# Shaping a nanobody against a Streptomyces monooxygenase

An aspartate sat in a loop just beyond a helix of our target, a Streptomyces monooxygenase, with nanobody side chains gathered around it. We followed what happened as that nanobody was edited. All structures and binding changes here came from computer prediction, and none was measured.

The target sequence: MIVMVNTFTLRPDTTAEQFEALFDKVSDLALDHPGYIDHTFVRDQGDPTRYFNVARWENGEEYQNFMKMDAHTAFFPEVIAITEVRPALYEVELEFDESAA

The starting nanobody: QVQLQESGGGLVQPGGSLRLSCAASGSIDNIRVMGWYRQDPGKGRELVALITSGDITSYAGSVKGRFTISRDNAKNTVYLEMSSLKPEDTAVYYCNAVQRPTRRTREKFWGQGTQVTVSS

A model of the two together, with the target as the first chain:
């Protein structure tokens, strides 16, 4: 399992509604993609121009296949026109299971 | 509950064409994406094509330019038009749908599958 963290910073003329609508369209492509587990899309409480998307994937190969999808790639110009994006991949070092409670 | 019914499979010669249909019924509100997977015996399911509720489409590299996914919203039906079929396209084809009843939940539904066989 890997974790993908995308940091988004809105450009000055971009509204939250504009970006959130675009993000929903892009994320729909992931919902039915092999290897997708889940994602959490969050907005910074102290800086309303900042968002993180934390996504879990079964492995890096399936994530790279998703990143190479023509439909996903076609969104890149729209995304970078309204935000700065900083991607980072992480390996899981520690995870606790609360289901035993 | 979402029920999915595939149809349109069959036997076809190499270079031939088929159209698969997938009709969705039941509680179909908030379906975000529908797609086609295929499976060879003893292997996992491979994504073939998907279409979002916003009509964004995507295809596996092995089928690009030969297969077309589309949707008829009035009939709640998704189609896979397959052309220039090859023996390696032989598989059971499954329709699936992903529903988000809330922004925090995801449910996947599958049809029973339809066999496509490409051989001379």
């Amino acid at each position: 399992m890997i974790v993908m963290v995308n940091t988004f910073t809105l450009r000055p003329d971009t509204t939250a509604e504009q970006f959130e609508a675009l993000f929903d369209k892009v994320s729909d492509l992931a919902l039915d993609h092999p290897g997708y587990i889940d994602h959490t899309f969050v907005r910074d409480q102290g800086d309303p121009t900042r968002y993180f998307n934390v996504a879990r994937w079964e492995n890096g190969e399936e994530y790279q296949n998703f990143m190479k999808m023509d439909a996903h790639t076609a969104f890149f110009p729209e995304v970078i026109a309204i935000t700065e994006v900083r991607p980072a991949l992480y390996e899981v070092e520690l995870e606790f299971d609360e289901s035993a409670a | 509950q979402v029920q999915l019914q595939e149809s349109g499979g069959g036997l076809v010669q190499p270079g031939g064409s088929l159209r698969l249909s997938c009709a969705a019924s039941g509680s179909i509100d908030n379906i975000r994406v529908m797609g086609w997977y295929r499976q060879d015996p003893g292997k996992g399911r491979e994504l073939v094509a998907l279409i979002t509720s916003g009509d964004i489409t995507s295809y596996a590299g092995s089928v690009k330019g030969r297969f077309t996914i589309s949707r008829d919203n009035a009939k709640n039906t998704v189609y896979l038009e397959m052309s220039s079929l090859k023996p390696e396209d032989t598989a059971v084809y499954y329709c699936n749908a992903v529903q988000r009843p809330t922004r925090r939940t995801r449910e996947k539904f599958w049809g029973q599958g339809t066999q496509v066989t490409v051989s001379s």

Residues were numbered sequentially along each chain, without an antibody numbering scheme. That aspartate was the target's Asp32. Before it, a helix displayed Asp24, Lys25, Asp28, Leu29 and Leu31; after it came His33, Pro34 and Tyr36. The target's Met69, Asp70, Ala71 and Phe75 completed the site.

Each mutant was compared with the parent sequence, meaning the best design up to that point, which stayed in place unless outperformed.

## 1. Arg103Asn

We began in CDR3, where the binder's Arg103 formed a salt bridge with the target's Asp24. Asparagine there was predicted to be tolerated. It made no lasting contact, but the binder's Arg32 and Arg100 now paired with Asp24, probably compensating.

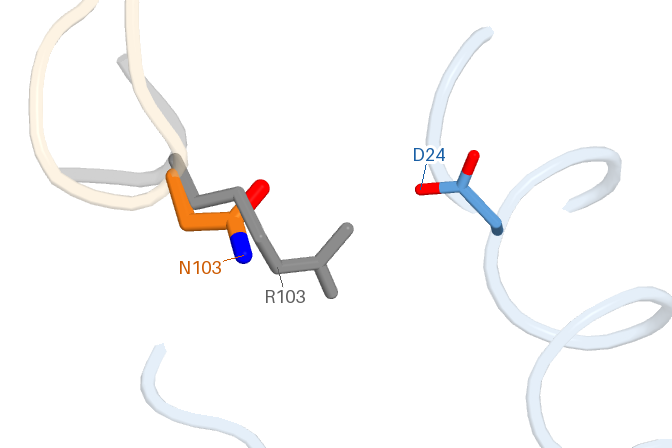
Arg103Asn near the target's Asp24, with the old side chain gray, the new one orange and target residues blue. Only one of the repeated predictions is pictured each time, with dashes for its possible hydrogen bonds; a bond that most other predictions lack is treated as absent in the text.

## 2. Thr52Asp and Asn96His

Thr52, in CDR2, lay against the target's Asp28, while Asn96, in CDR3, hydrogen-bonded to the target's Asp32. This mutant underperformed badly in silico. His96 kept the hydrogen bond, but Asp52 left Asp28 and only grazed the target's Phe75. The binder shifted, and its Tyr37 lost a hydrogen bond to the backbone of Asp32. Repulsion between neighboring carboxylates plausibly contributed.

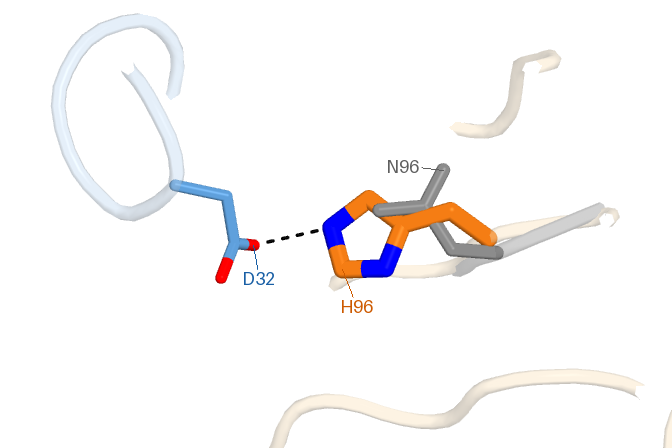
Asn96His at the target's Asp32, with the parent overlaid on the mutant's pose.

## 3. Ile56Leu and Arg106Met

Ile56, in CDR2, touched the target's Phe75. Arg106, in CDR3, rested on the target's Tyr36 and hydrogen-bonded to the backbone of its Leu31. Predicted binding stayed about level. Leu56 reached the target's Lys25 and Leu29 as well as Phe75, while Met106 kept only the Tyr36 contact. A gain may have offset a loss, or neither mattered much.

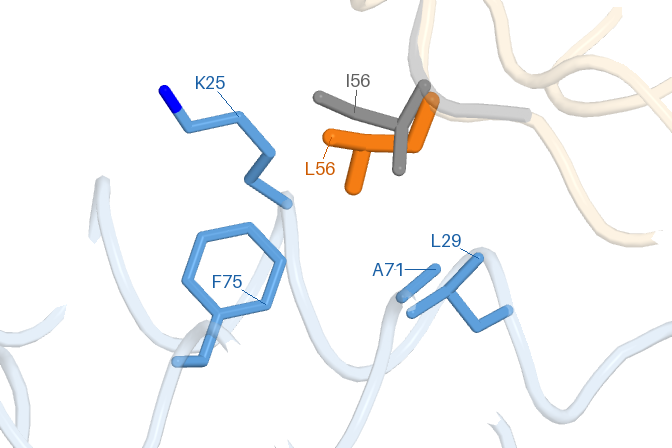
Ile56Leu among the target's Lys25, Leu29, Ala71 and Phe75.

## 4. Thr52Ser and Asn96His

We returned to Thr52, against the target's Asp28, and Asn96, bonded to its Asp32. These edits were predicted to impair binding. Ser52 merely brushed the target's Leu29, and although His96 still bonded to Asp32, the binder's Tyr37 lost the target's Pro34. Only position 52 differed from mutant 2, so serine appeared less harmful there than aspartate. The remaining loss could have come from either edit.

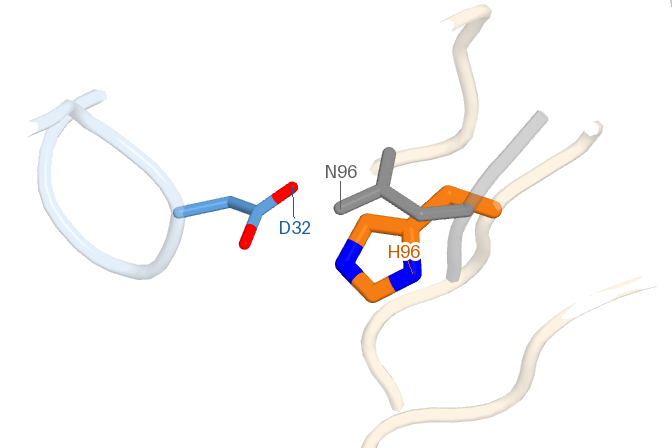
Asn96His beside the target's Asp32.

## 5. Arg32Lys and Leu50Met

The binder's Arg32, in CDR1, lay along the target's Asp28 and Leu31 and formed a salt bridge with Asp28. Leu50, in CDR2, skimmed the target's Leu29 and Met69. The pair was predicted to be tolerated. Lysine reproduced arginine's contacts, as one might expect of another long cation. Met50 settled against the target's Leu29, Asp32 and Met69, without a net benefit.

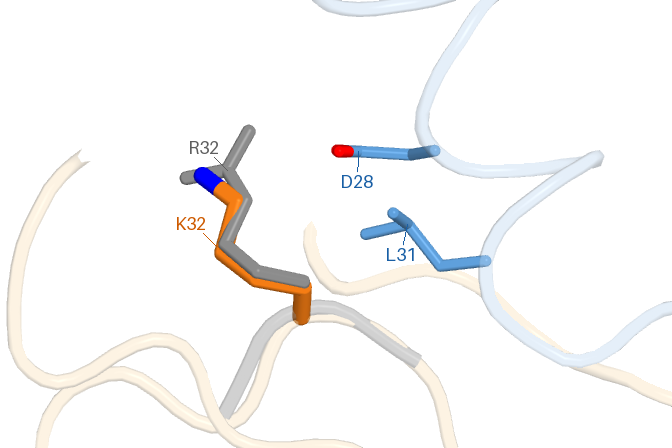
Arg32Lys beside the target's Asp28 and Leu31.

## 6. Arg32Glu and Val33His

Next came a charge reversal at Arg32, the partner of the target's Asp28, and an edit at Val33, which touched the target's Asp32. The prediction was for weaker binding. Glu32 paired with the target's Lys25 instead, and the binder's His33 hydrogen-bonded to Asp28. The pose moved, pulling the framework's Tyr37 and Leu47 off the target's Pro34. The new polar contacts apparently did not repay that displacement.

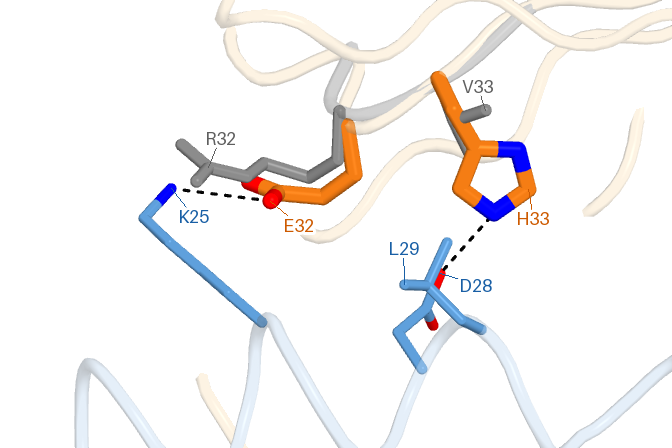
Arg32Glu and Val33His near the target's Lys25, Asp28 and Leu29, with the parent overlaid on the mutant's pose.

## 7. Val33Trp and Arg103Asn

Val33 sat against the target's Asp32, and Arg103 bridged to its Asp24. Editing both was predicted to be severely damaging, and no reliable complex emerged. Since Arg103Asn alone had been tolerated, suspicion fell on tryptophan, probably too bulky for the space valine occupied.

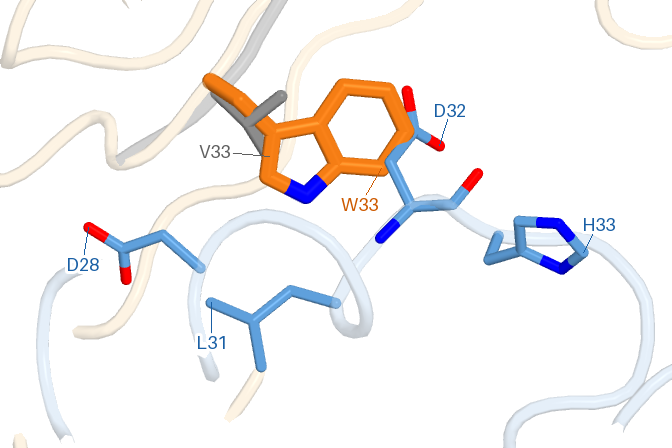
Val33Trp overlaid on the parent's pose, near the target's Asp28, Leu31, Asp32 and His33.

## 8. Gly35Gln

Gly35, in CDR1, made only glancing contact with the target's Asp32. With glutamine, the mutant matched the parent sequence in silico. Gln35 hydrogen-bonded to Asp32, but the binder's Val33 moved toward the target's Asp28, and Tyr37 lost both its backbone bond and the target's Pro34 while bonding to Asp32 differently. The edit seemed to trade one arrangement for another.

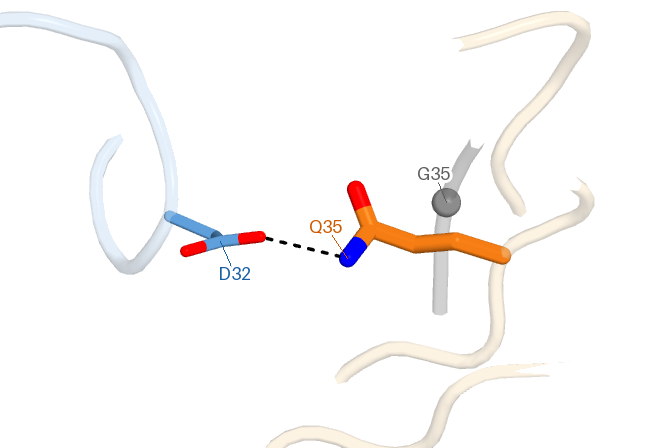
Gly35Gln beside the target's Asp32.

## 9. Arg32Asn

Here the binder's Arg32, which touched the target's Leu31 and paired with its Asp28, was edited alone. Asparagine was predicted to impair binding. It hydrogen-bonded to Asp28 but supplied neither the salt bridge nor the Leu31 contact, and the binder's Thr52 lost Asp28 too. Charge and reach both seemed to matter.

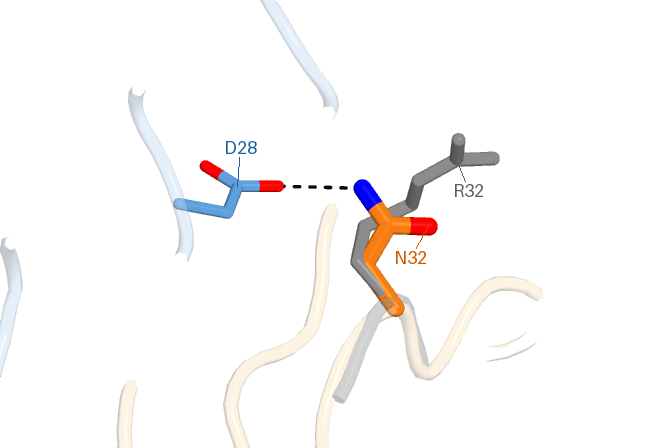
Arg32Asn at the target's Asp28, with the parent overlaid on the mutant's pose.

## 10. Ser58Phe

Ser58, in CDR2, lightly brushed the target's Met69 and Ala71. The phenylalanine mutant underperformed in silico. Its ring did lie against Met69, so the contacts did not explain the loss, though the spot may have been cramped.

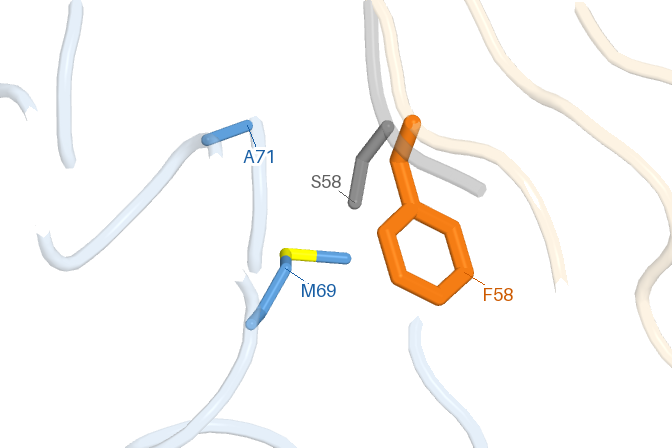
Ser58Phe near the target's Met69 and Ala71.

## 11. Arg106Leu

Arg106 touched the target's Tyr36 and bonded to the backbone of its Leu31. Leucine was predicted to be advantageous, and this mutant became the parent sequence. Leu106 nestled against Leu31, while the binder's Lys108 gave up a salt bridge with the target's Asp32 and took over the backbone bond. The design thus seemed to gain a hydrophobic contact without sacrificing that bond, something not seen with methionine in mutant 3.

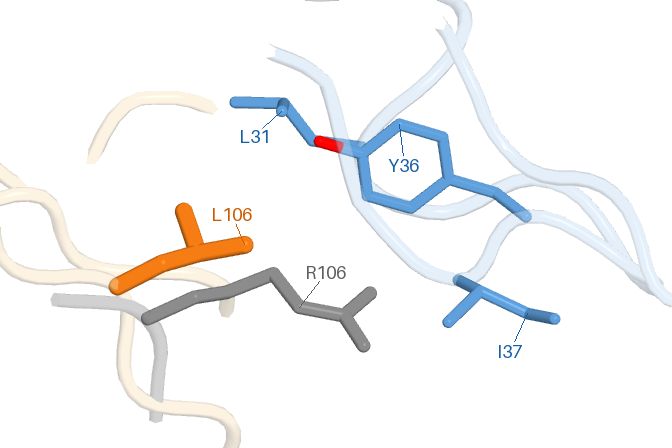
Arg106Leu near the target's Leu31, Tyr36 and Ile37.

## 12. Arg32Asn and Ser58Ile

In the new parent sequence, Arg32 still held the target's Asp28 and Leu31, and Ser58 now touched its Met69. Predicted binding fell sharply with these edits, leaving no dependable pose. Asn32 had already been harmful alone, and a branched side chain at 58 may have added crowding.

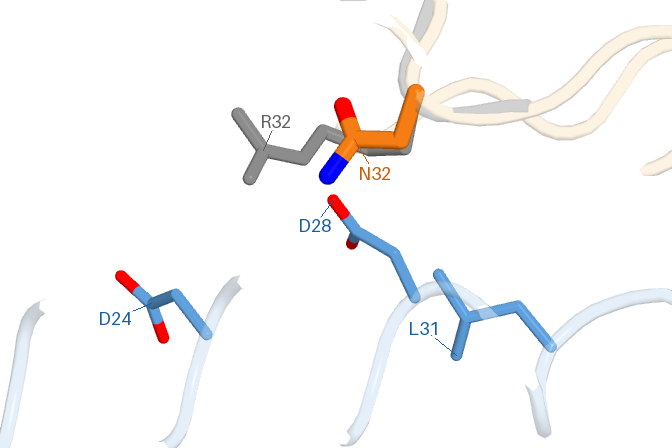
Arg32Asn overlaid on the parent's pose, near the target's Asp24, Asp28 and Leu31.

## 13. Gly54His and Ser58Ala

Gly54, in CDR2, had no steady partner, and Ser58 touched the target's Met69. This mutant outperformed the parent sequence in silico, so both edits were carried forward. His54 leaned on the target's Lys25, Ala58 kept the Met69 contact, and the binder's Arg32 gained a salt bridge with the target's Asp24. Added surface at 54 or a small nonpolar group at 58 could each have helped.

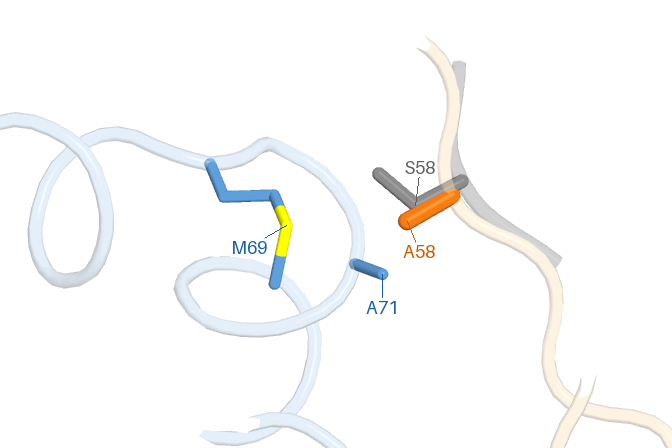
Ser58Ala near the target's Met69 and Ala71.

## 14. Thr52Lys and Thr57Leu

Within CDR2, Thr52 now lay against the target's Asp28 and Leu29, while Thr57 grazed its Ala71. The edits were predicted to be highly damaging, and the binder could not be placed with confidence. Lysine might suit an acidic neighbor but was perhaps too long here, although Leu57 could also have been responsible.

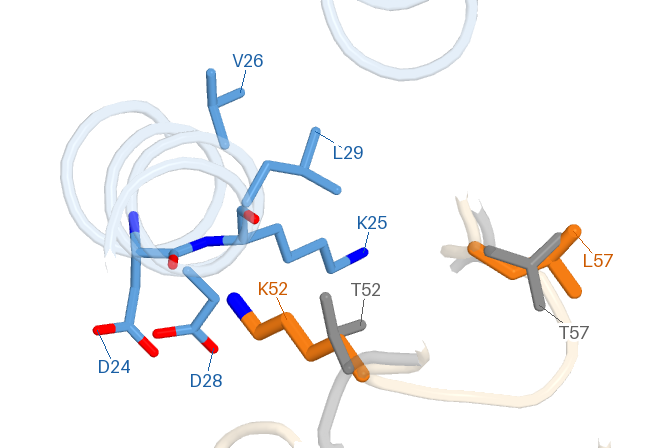
Thr52Lys and Thr57Leu overlaid on the parent's pose, near the target's Asp24, Lys25, Val26, Asp28 and Leu29.

## 15. His54Asp and Ala58Ser

His54 rested on the target's Lys25, and Ala58 on its Met69. Replacing them was predicted to impair binding. Asp54 still touched Lys25 but brought its charge close to the target's Asp28, Ser58 only skimmed Met69, and the binder's Arg32 lost the target's Asp24. Repulsion was a likely contributor, alongside the looser fit at 58.

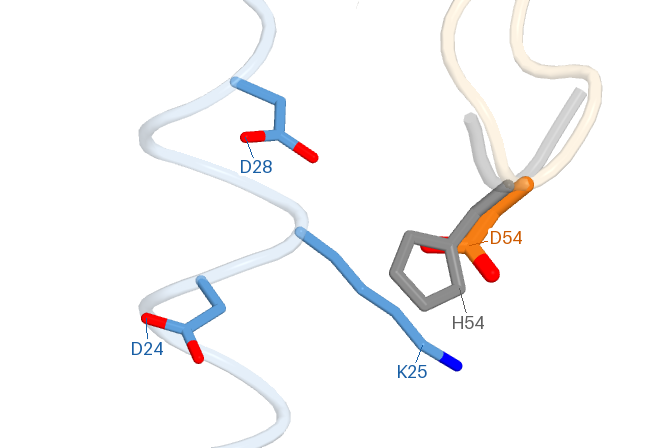
His54Asp near the target's Asp24, Lys25 and Asp28.

## 16. Leu50Ile and Asn96Ile

Both residues now met the target's Asp32, Leu50 by contact and Asn96 through a hydrogen bond. The double isoleucine mutant underperformed by a wide margin in silico. Ile50 hardly reached the target's Leu29, Ile96 only grazed Asp32, and the binder's Tyr37 lost the target's Pro34. Taking a hydrogen-bond donor from an enclosed carboxylate was probably costly, though the edits were not separated.

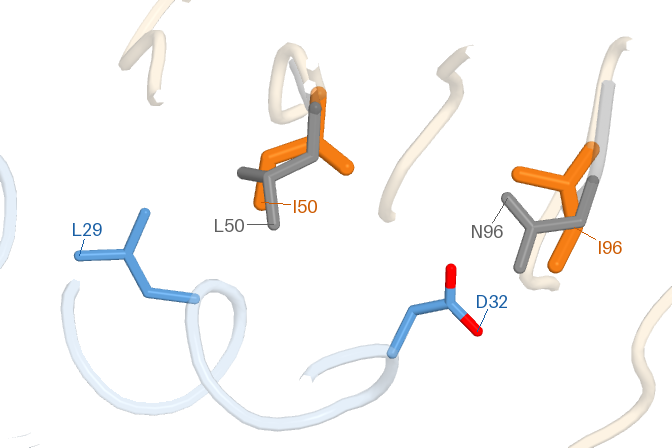
Leu50Ile and Asn96Ile near the target's Leu29 and Asp32.

## 17. Leu50Met and Arg100Ser

Leu50 touched the target's Asp32, while Arg100, in CDR3, by now only brushed the target's His39. These edits were predicted to improve binding, and both entered the parent sequence. Met50 spanned the target's Leu29 and Asp32, and Ser100 had no steady partner. Methionine's flexible reach may have helped, but it had brought no net gain in mutant 5, so removing the arginine or the altered background may have mattered too.

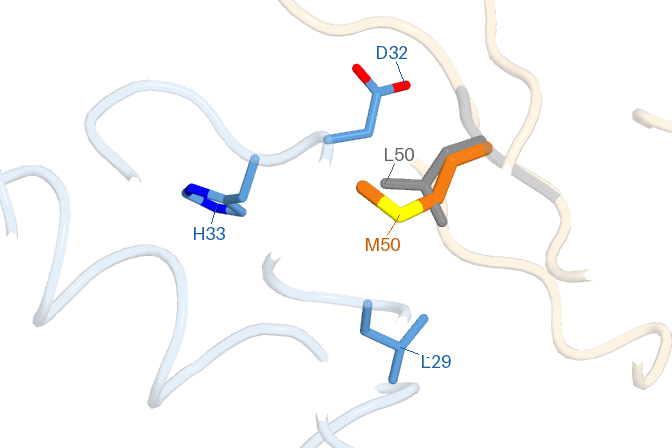
Leu50Met near the target's Leu29, Asp32 and His33.

## 18. Met34Asn and Val98Trp

Met34, in CDR1, scarcely met the target's Asp32, while Val98, in CDR3, lay against its Leu31 and Asp32. A large loss of binding was predicted. Asn34 remained marginal, and Trp98 touched Leu31 and hydrogen-bonded to Asp32. However, the binder's Arg32, Val33 and Leu47 lost the target's Leu31, Asp32 and Pro34, respectively. Tryptophan may have crowded its neighbors, or losing methionine, usually buried here, may have unsettled CDR1.

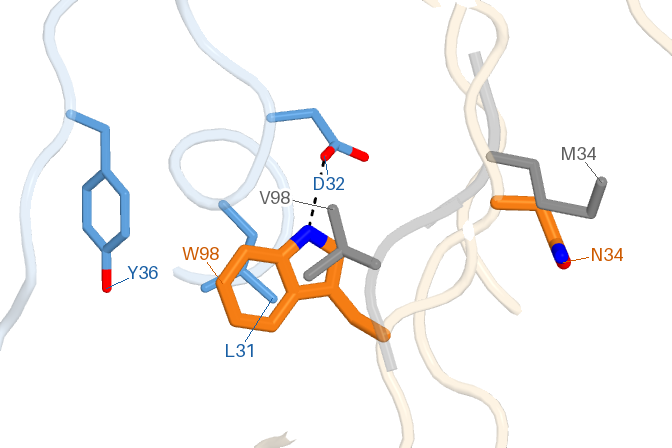
Val98Trp and Met34Asn near the target's Leu31, Asp32 and Tyr36.

## 19. Arg32Asn and Lys108Phe

Arg32 gripped the target's Asp28 and Leu31, and Lys108, in CDR3, bonded to that leucine's backbone. The combination was predicted to be severely damaging, with no trustworthy pose. Phenylalanine's side chain could not donate that hydrogen bond, which probably compounded the cost of Asn32.

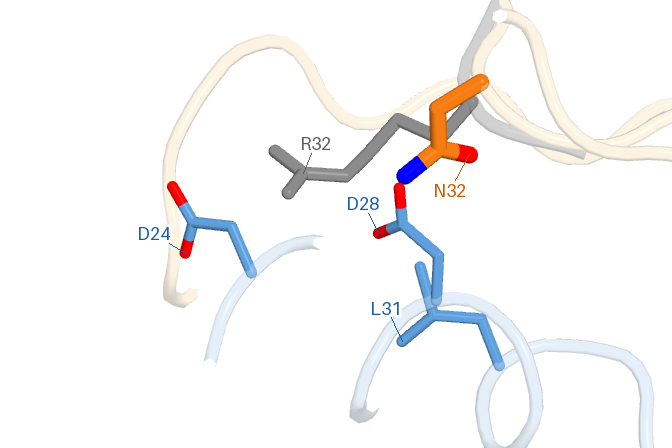
Arg32Asn overlaid on the parent's pose, near the target's Asp24, Asp28 and Leu31.

## What the predictions favored at this site

The best design was mutant 17, carrying Leu50Met, Gly54His, Ser58Ala, Arg100Ser and Arg106Leu. It far outperformed the starting nanobody in silico, with a confidently predicted interface.

Its sequence: QVQLQESGGGLVQPGGSLRLSCAASGSIDNIRVMGWYRQDPGKGRELVAMITSHDITAYAGSVKGRFTISRDNAKNTVYLEMSSLKPEDTAVYYCNAVQSPTRRTLEKFWGQGTQVTVSS

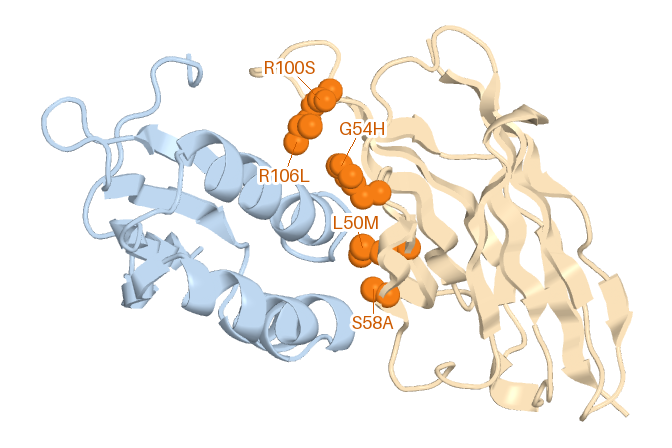
The final complex, with the target pale blue, the binder pale orange and side chains that differ from the start as orange spheres.

The predictions favored a long cation at binder position 32, facing the target's Asp28 and Leu31. Around the target's Asp32, they favored a hydrogen-bond donor, Asn96, with compact valines at 33 and 98. The framework's Tyr37 and Leu47 covered the target's Pro34, and its Lys64 paired with the target's Asp70, though none of these was edited.

The clearest single predicted gain was leucine at 106, ultimately touching the target's Leu31 and Tyr36, with Lys108 bonding to the backbone of Leu31. In CDR2, the favored combination put Met50, Thr52 and Ile56 against the target's Leu29, His54 against its Lys25, and a small alanine at 58 against its Met69. The arginines at 100 and 103 appeared dispensable.

The predictions argued against acidic side chains at binder positions 32, 52 and 54, near the target's Asp28, and against asparagine at 32. Mutants with bulky residues at 33, 58 or 98, or without Asn96, also fared poorly, though most carried a second edit. An extra hydrogen bond brought no predicted gain when it displaced the contacts around it.